# Reshaping a minibinder for an SseB family protein

A lone tryptophan marks this site on an SseB family protein from Nesterenkonia. The site also includes hydrophobic helix residues and an acidic loop near the N-terminus.

Target: MTDQTPETEYDLSDLKSILVAAAANADANDKQYLDDDISAIFTSFLQVVVHIPSVSAADDDGFAPLLMKGLDGGSVLPIYTSDQEIPSELREQVETVAEVPGAGVVQSLANIMVVIDHGTAHQFFITSDQWAWFRSEVLEGGEGE

Starting 63-residue binder: SRRYRASDIRRALRLFFRFIRKMRGKSKEEREEMYKELEEELKDNGPLYEIFLELVKRMFGIQ

The predicted pose of the binder on its target:
Amino acid sequence: MTDQTPETEYDLSDLKSILVAAAANADANDKQYLDDDISAIFTSFLQVVVHIPSVSAADDDGFAPLLMKGLDGGSVLPIYTSDQEIPSELREQVETVAEVPGAGVVQSLANIMVVIDHGTAHQFFITSDQWAWFRSEVLEGGEGE
Amino acid sequence: SRRYRASDIRRALRLFFRFIRKMRGKSKEEREEMYKELEEELKDNGPLYEIFLELVKRMFGIQ
């Protein structure tokens, strides 16, 4: 018997499709994301433009992202792969939607949790700890491998 | 749209994070020089590495 399954390939411009497939794979893997899927999510996220709902803000402050409360009481920034993913309940609070490259989000928000496509079955959390973990564990950036 | 193999993505992303880590402690002039060296080293490595080169440029404000 020969294993002829080809290596997984990703369209890095289509972050939503990567997220949907990764969630399905995680469900089949005891709720744990596959390493290949995580790498593809981060690579796609860094390069694509994400949609960040904003509430009305003072002109001097500019951007005022909509923040949500997490289970531990901490702040969570919901970001979206498209305007269509923004839940209708949230849209009532949204004044504008900022379009920002994912790399800019990661650099700007060191002390806040980000969730991609919050409220969907394919939502994905990104934290500063996840970036550190990613370097050390998932990508073998820990130098020990 | 172009598709990339998981192994190629992992390798490129590992290099990207190593390079960013090295650049964080550098002056603007040093970062620009380091970017030019990286760009020359990777210019023939294909479109996946061009994506990462563009990301580095955006992240550090390199012209």
């Amino acid at each position: 018997m020969t294993d002829q399954t080809p290596e997984t390939e990703y369209d890095l411009s289509d972050l939503k499709s990567i997220l949907v497939a990764a969630a399905a794979n995680a469900d089949a893997n005891d709720k744990q994301y596959l390493d290949d899927d995580i790498s593809a999510i981060f690579t796609s996220f860094l390069q694509v433009v994400v949609h960040i709902p904003s509430v009305s803000a003072a002109d001097d402050d500019g951007f005022a992202p909509l923040l949500m409360k997490g289970l531990d009481g901490g702040s969570v920034l919901p970001i979206y792969t498209s305007d269509q993913e923004i839940p209708s309940e949230l849209r009532e609070q949204v004044e504008t939607v900022a379009e920002v490259p994912g790399a800019g989000v990661v650099q700007s928000l060191a002390n806040i949790m980000v969730v991609i496509d919050h409220g969907t079955a394919h939502q994905f959390f990104i934290t500063s700890d996840q970036w550190a973990w990613f370097r050390s564990e998932v990508l073998e950036g820990g130098e020990g491998e | 749209s172009r598709r990339y193999r998981a192994s190629d993505i992992r390798r490129a992303l590992r290099l990207f994070f190593r390079f960013i880590r090295k650049m964080r402690g550098k002056s603007k002039e040093e970062r620009e020089e380091m970017y030019k060296e990286l760009e020359e080293e990777l210019k023939d490595n294909g479109p996946l590495y061009e994506i990462f080169l563009e990301l580095v440029k955006r992240m550090f404000g390199i012209q």

Every structure here, and every verdict on whether binding rises, falls or holds, is computed rather than measured. Each mutant is made from, and compared with, the parent sequence, meaning the best binder so far. The starting binder has no reliable modelled placement on the target.

## Mutant 1

Problem: In what direction, if any, would arginine in place of Ser7 and glutamate in place of Ile9 move predicted binding?

Solution: Downward. Both mutations add charge to the binder's first helix. Neither version docks convincingly, so contacts cannot explain the decline.

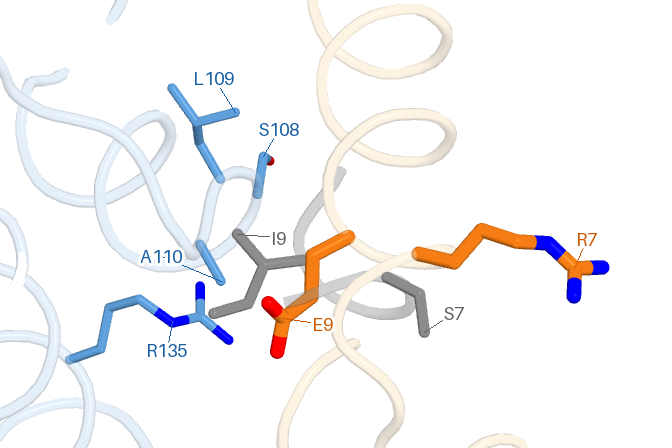
Binder positions 7 and 9 near target Ser108, Leu109, Ala110 and Arg135, with the old binder laid onto the new pose, old side chains gray, new ones orange and target residues blue. The close-ups each come from a single predicted structure, whose polar contacts are dashed; a bond that most other predictions lack is treated as absent in the text.

## Mutant 2

Problem: Would arginine in place of Leu55 be a predicted gain or loss?

Solution: A loss. A hydrophobic side chain in the binder's third helix becomes charged, but with the pose still unsettled, no particular contact can be blamed.

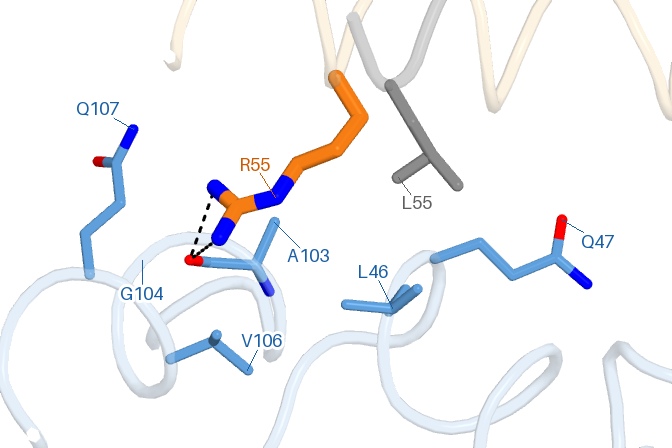
Arginine in place of Leu55, near target Leu46, Gln47 and Ala103.

## Mutant 3

Problem: With isoleucine in place of Ser1, leucine in place of Tyr4 and isoleucine in place of Ala6, does the binder retain less predicted affinity?

Solution: Yes, it retains less. These aliphatic residues, in the opening loop and first helix, bring no dependable pose, leaving the cause unclear.

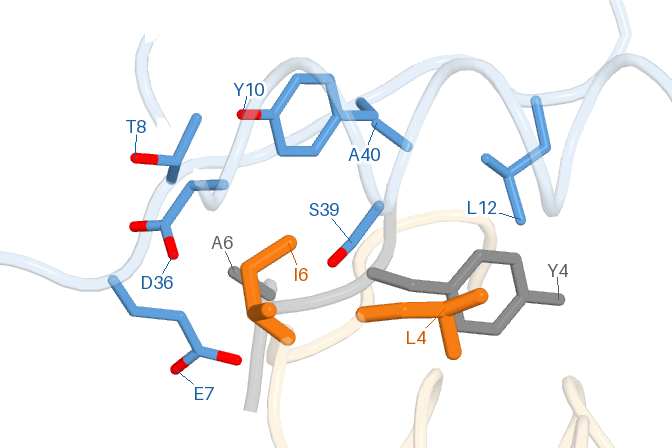
Leucine at binder position 4 and isoleucine at 6, near target Glu7, Tyr10, Leu12 and Asp36.

## Mutant 4

Problem: Is glutamine in place of Arg14, with asparagine in place of Glu54, a predicted gain, a loss or neutral?

Solution: A gain, and this becomes the parent sequence. A credible pose appears, although neither new residue touches the target consistently. Removing a charge from each of the first and third helices may act indirectly.

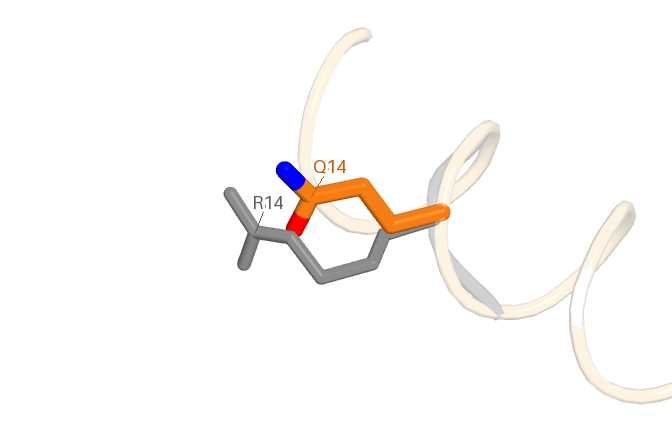
Glutamine in place of Arg14, with the old binder laid onto the new pose and no target residue close enough to draw.

## Mutant 5

Problem: What is the likely effect of lysine in place of Arg3?

Solution: Likely no real change, so the parent sequence stays. Both loop residues lie against target Glu9, Tyr10 and Asp11, where positive charge suits the acidic surroundings. Arginine's hydrogen bond to the Glu9 backbone disappears, as does binder Ile9's contact with target Ser39, at little apparent cost.

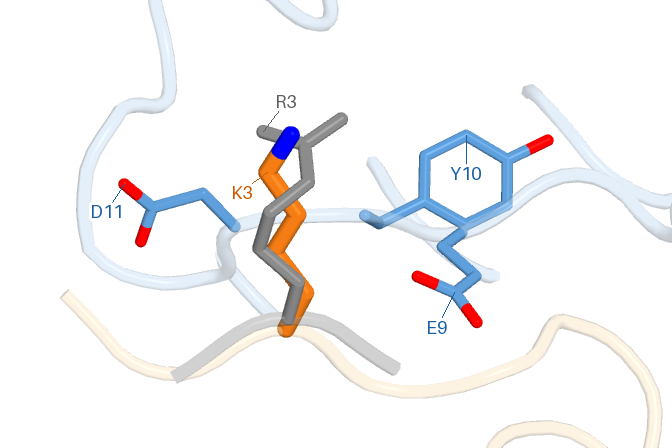
Lysine in place of Arg3, beside target Glu9, Tyr10 and Asp11.

## Mutant 6

Problem: Which way would predicted binding move with tyrosine in place of Ile9, lysine in place of Leu55 and lysine in place of Arg58?

Solution: Sharply downward, and the pose becomes unreliable. In the parent sequence, Ile9 nestles among target Tyr10, Leu12, Ser39 and Ala40, Leu55 meets target Leu46, and Arg58 only grazes the surface. Tyrosine may crowd the first patch, or lysine may bring unwelcome charge to Leu46.

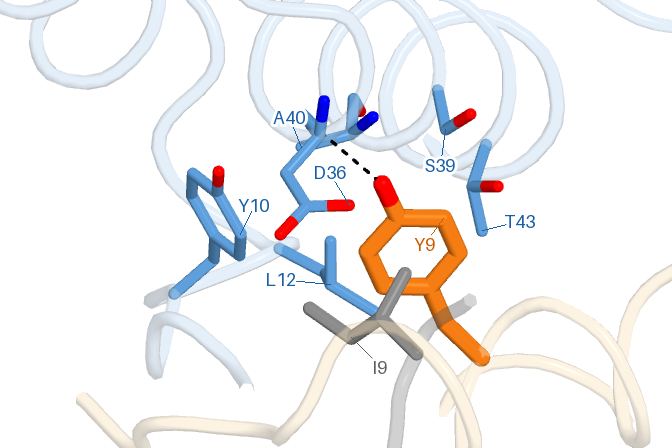
Tyrosine in place of Ile9, among target Tyr10, Leu12, Ser39 and Ala40.

## Mutant 7

Problem: Would lysine in place of Arg3, serine in place of Ile20 and methionine in place of Leu55 bring a predicted gain or loss?

Solution: A gain, and all three are carried forward. Met55 keeps leucine's contact with target Leu46 and extends to Thr43 and Gln47, plausibly helped by its flexible hydrophobic chain. Ser20, like isoleucine, only brushes the target. Binder Phe17, Ile51 and Asn54 pick up target Glu137, Leu12 and Gln47, respectively. Lys3 was neutral alone, which points toward the other two mutations without separating them.

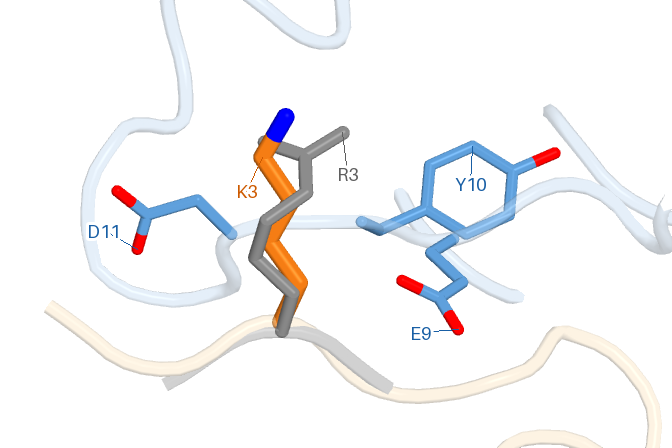
Lysine in place of Arg3, alongside target Glu9, Tyr10 and Asp11.

## Mutant 8

Problem: Does phenylalanine in place of Ala6 leave the binder with less predicted affinity?

Solution: Yes, far less, and no trustworthy pose remains. Ala6 sits against target Glu7 and Asp36 while its backbone hydrogen-bonds to Glu7 and Thr8. Such a close approach probably leaves no room for a ring.

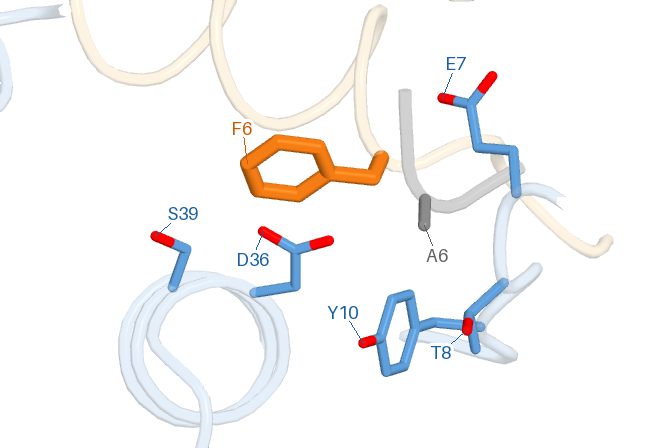
Phenylalanine in place of Ala6, near target Glu7, Thr8 and Asp36.

## Mutant 9

Problem: Should arginine in place of Lys3 be labelled a predicted gain, a loss or neutral?

Solution: Neutral, so lysine stays. Arginine restores the hydrogen bond to the target's Glu9 backbone and covers the same three residues. That bond again seems dispensable.

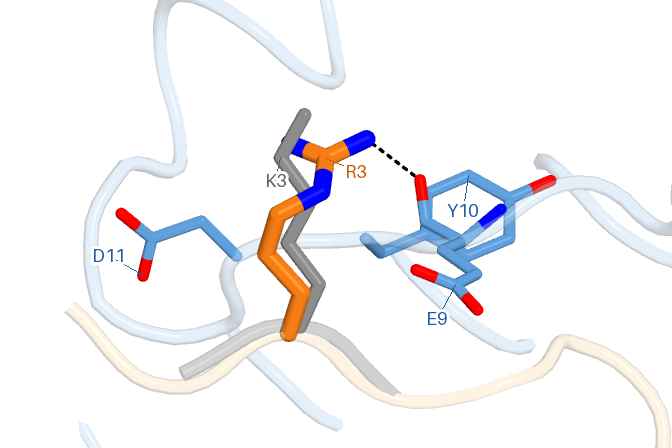
Arginine in place of Lys3, beside target Glu9, Tyr10 and Asp11.

## Mutant 10

Problem: What is the likely effect of asparagine in place of Arg58?

Solution: Likely a gain in binding, and Asn58 joins the parent sequence. This third-helix residue still touches target Gln47 but gives up arginine's hydrogen bond to its backbone. The contacts do not explain the gain, though a shorter, uncharged side chain may be easier to accommodate.

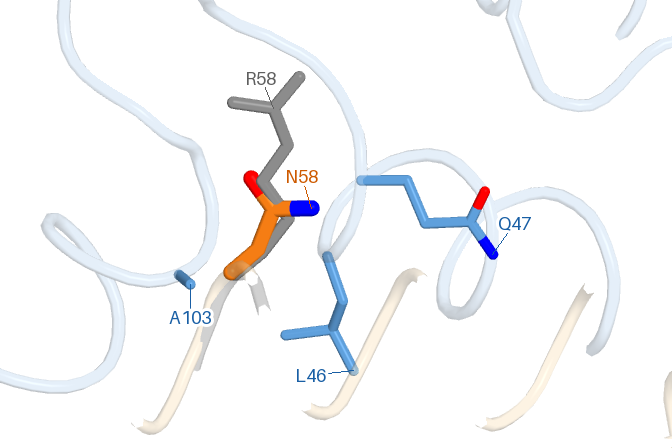
Asparagine in place of Arg58, near target Leu46, Gln47 and Ala103.

## Mutant 11

Problem: In what direction would glutamate in place of Arg2, glutamine in place of Phe17 and arginine in place of Ser20 move predicted binding?

Solution: Downward. Phe17, in the first helix, rests on target Trp133, Glu137 and Val138; glutamine loses Trp133 and a backbone bond to Gly142. Arg20 trades serine's hydrogen bond to the target's Val138 backbone for packing against Val138 and Leu139. Position 2 stays peripheral, while binder Arg5, Arg24 and Met59 each lose a contact. The missing aromatic ring is one plausible cause.

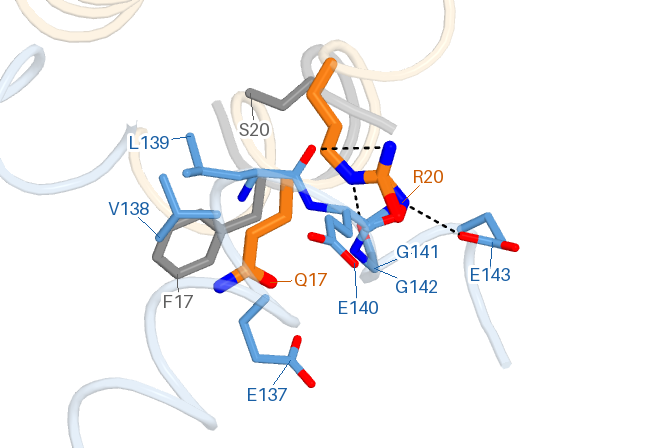
Glutamine at binder position 17 and arginine at 20, near target Glu137, Val138 and Leu139.

## Mutant 12

Problem: Would histidine in place of Arg2, serine in place of Ala6 and alanine in place of Met55 be a predicted gain or loss?

Solution: A large loss. His2 remains marginal, and Ser6 hydrogen-bonds to target Glu7 and Asp36. Ala55, however, only skims target Leu46 and Ala103, abandoning methionine's packing across Thr43, Leu46 and Gln47. Binder Arg24 and Asn54 also lose contacts. Serine's bonds may be poor compensation for the gap at position 55.

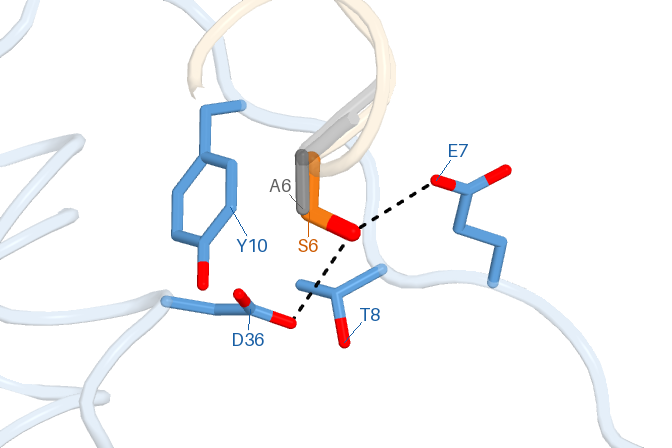
Serine in place of Ala6, near target Glu7, Thr8 and Asp36.

## Mutant 13

Problem: With aspartate in place of Arg2 and glycine in place of Phe17, does the binder retain less predicted affinity?

Solution: Yes. Glycine loses target Trp133, hardly reaches Glu137 and Val138, and may loosen the helix. Asp2 makes little contact but brings negative charge near target Asp11. Binder Arg21 and Asn58 gain hydrogen bonds, while Ser1 and Arg24 lose theirs and Met59 leaves target Val138.

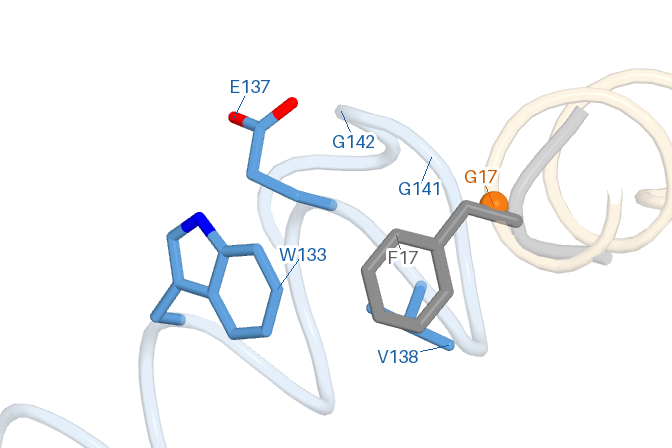
Glycine in place of Phe17, near target Trp133, Glu137 and Val138.

## Mutant 14

Problem: Is histidine in place of Lys3, with tyrosine in place of Phe17 and glutamate in place of Arg18, a predicted gain, a loss or neutral?

Solution: A loss. His3 keeps lysine's neighbors. Tyr17 holds target Trp133 and Glu137 and adds Phe134, but loses Val138 and the Gly142 bond. Glu18 gives up arginine's faint contact with the target's acidic tail, and binder Arg24 loses its bond to target Leu139. Reduced positive charge could matter as much as the added hydroxyl.

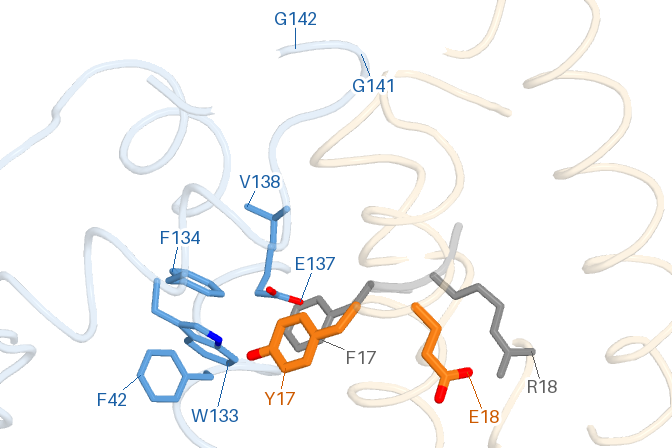
Tyrosine at binder position 17 and glutamate at 18, near target Trp133, Phe134 and Glu137.

## Mutant 15

Problem: What is the likely effect of histidine in place of Tyr4, tryptophan in place of Arg5 and leucine in place of Phe16?

Solution: Likely a large loss, with no dependable pose. In the parent sequence, Tyr4 pairs backbones with target Tyr10 and touches Leu12, Arg5 lies along target Glu7 and Glu9, and Phe16 bridges target Leu46 and Val138. Disturbing any of these could be responsible.

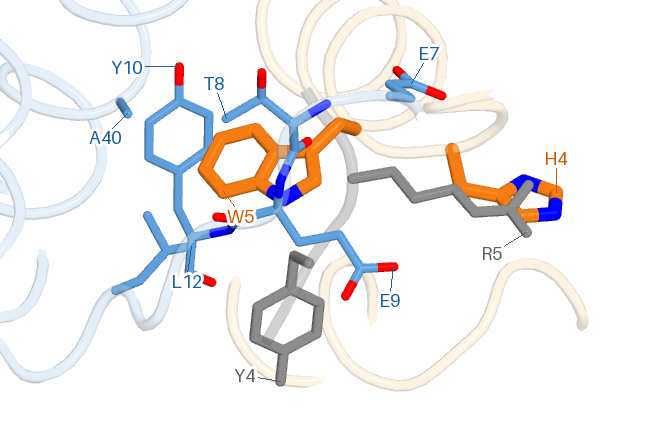
Histidine at binder position 4 and tryptophan at 5, laid onto the earlier pose near target Glu7, Glu9, Tyr10 and Leu12.

## Mutant 16

Problem: Which way would valine in place of Ile9, alanine in place of Asn58 and valine in place of Met59 move predicted binding?

Solution: Upward, giving a new parent sequence. Val9 keeps target Leu12, Ala40 and Thr43 but releases Tyr10 and Ser39. Ala58 withdraws from target Gln47. Val59 shifts its packing from target Ala103 and Gln107 to Leu46, keeping Val138 and a backbone bond to Gln107. Binder Ala6 now reaches target Thr8 and Tyr10, and Ser20 bonds to the Glu137 backbone. Together, the smaller side chains may let the helices seat better.

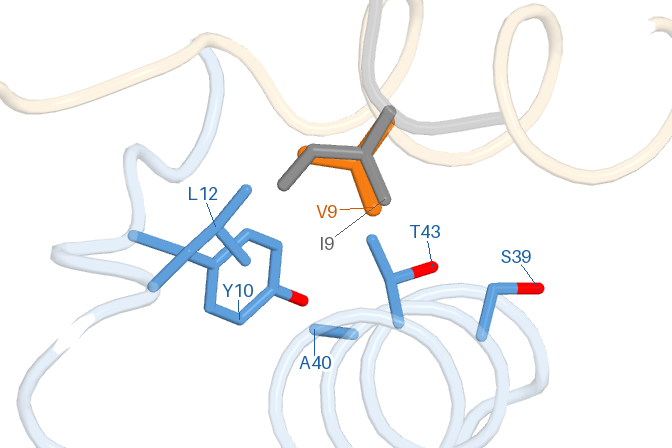
Valine in place of Ile9, among target Leu12, Ala40 and Thr43.

## Mutant 17

Problem: Would lysine in place of each of Arg2, Arg10 and Gln14 be a predicted gain or loss?

Solution: Neither, so the parent sequence stays. Lys10 preserves the salt bridge to target Asp36, suggesting that either positive side chain serves. Positions 2 and 14 remain largely uninvolved. Binder Ser20 loses its hydrogen bond and Val59 its contact with target Leu46, without evident cost.

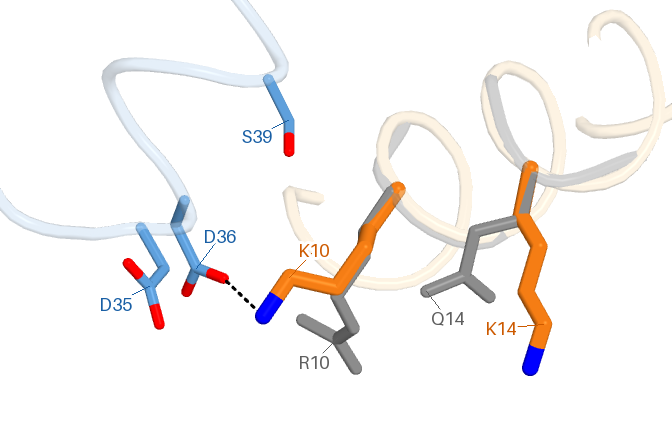
Lysines at binder positions 10 and 14, near target Asp35, Asp36 and Ser39.

## What this target wants

Mutant 16 is the best design overall, with a confidently modelled interface and far better predicted binding than the start. It carries Lys3, Val9, Gln14, Ser20, Asn54, Met55, Ala58 and Val59.

Final binder: SRKYRASDVRRALQLFFRFSRKMRGKSKEEREEMYKELEEELKDNGPLYEIFLNMVKAVFGIQ

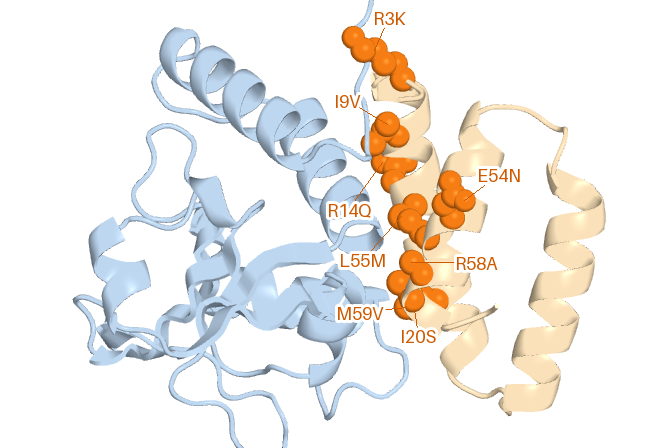
The final complex, with the target pale blue, the binder pale orange and side chains that differ from the start as orange spheres.

Along the target's acidic loop, the predictions favor lysine or arginine at binder position 3, Tyr4 pairing backbones with target Tyr10, and a small residue at 6. Binder position 10 suits a positive charge facing target Asp36.

On the helical surface, they favor hydrophobic side chains of fitting size: valine at binder position 9 against target Leu12, Ala40 and Thr43, methionine at 55 across Thr43 and Gln47, and valine at 59 between Leu46 and Val138. Binder Phe16 meets target Val138, and Phe17 meets Trp133 and Phe134. Position 58 does better with a short, uncharged residue than with arginine.

The clearest thing to avoid is a bulky ring at binder position 6. Tyrosine or glutamate at 9, a positive charge or alanine at 55, and replacements for Phe17 also accompany predicted losses, though mostly alongside other mutations. Extra hydrogen bonds alone do not reliably improve predicted binding.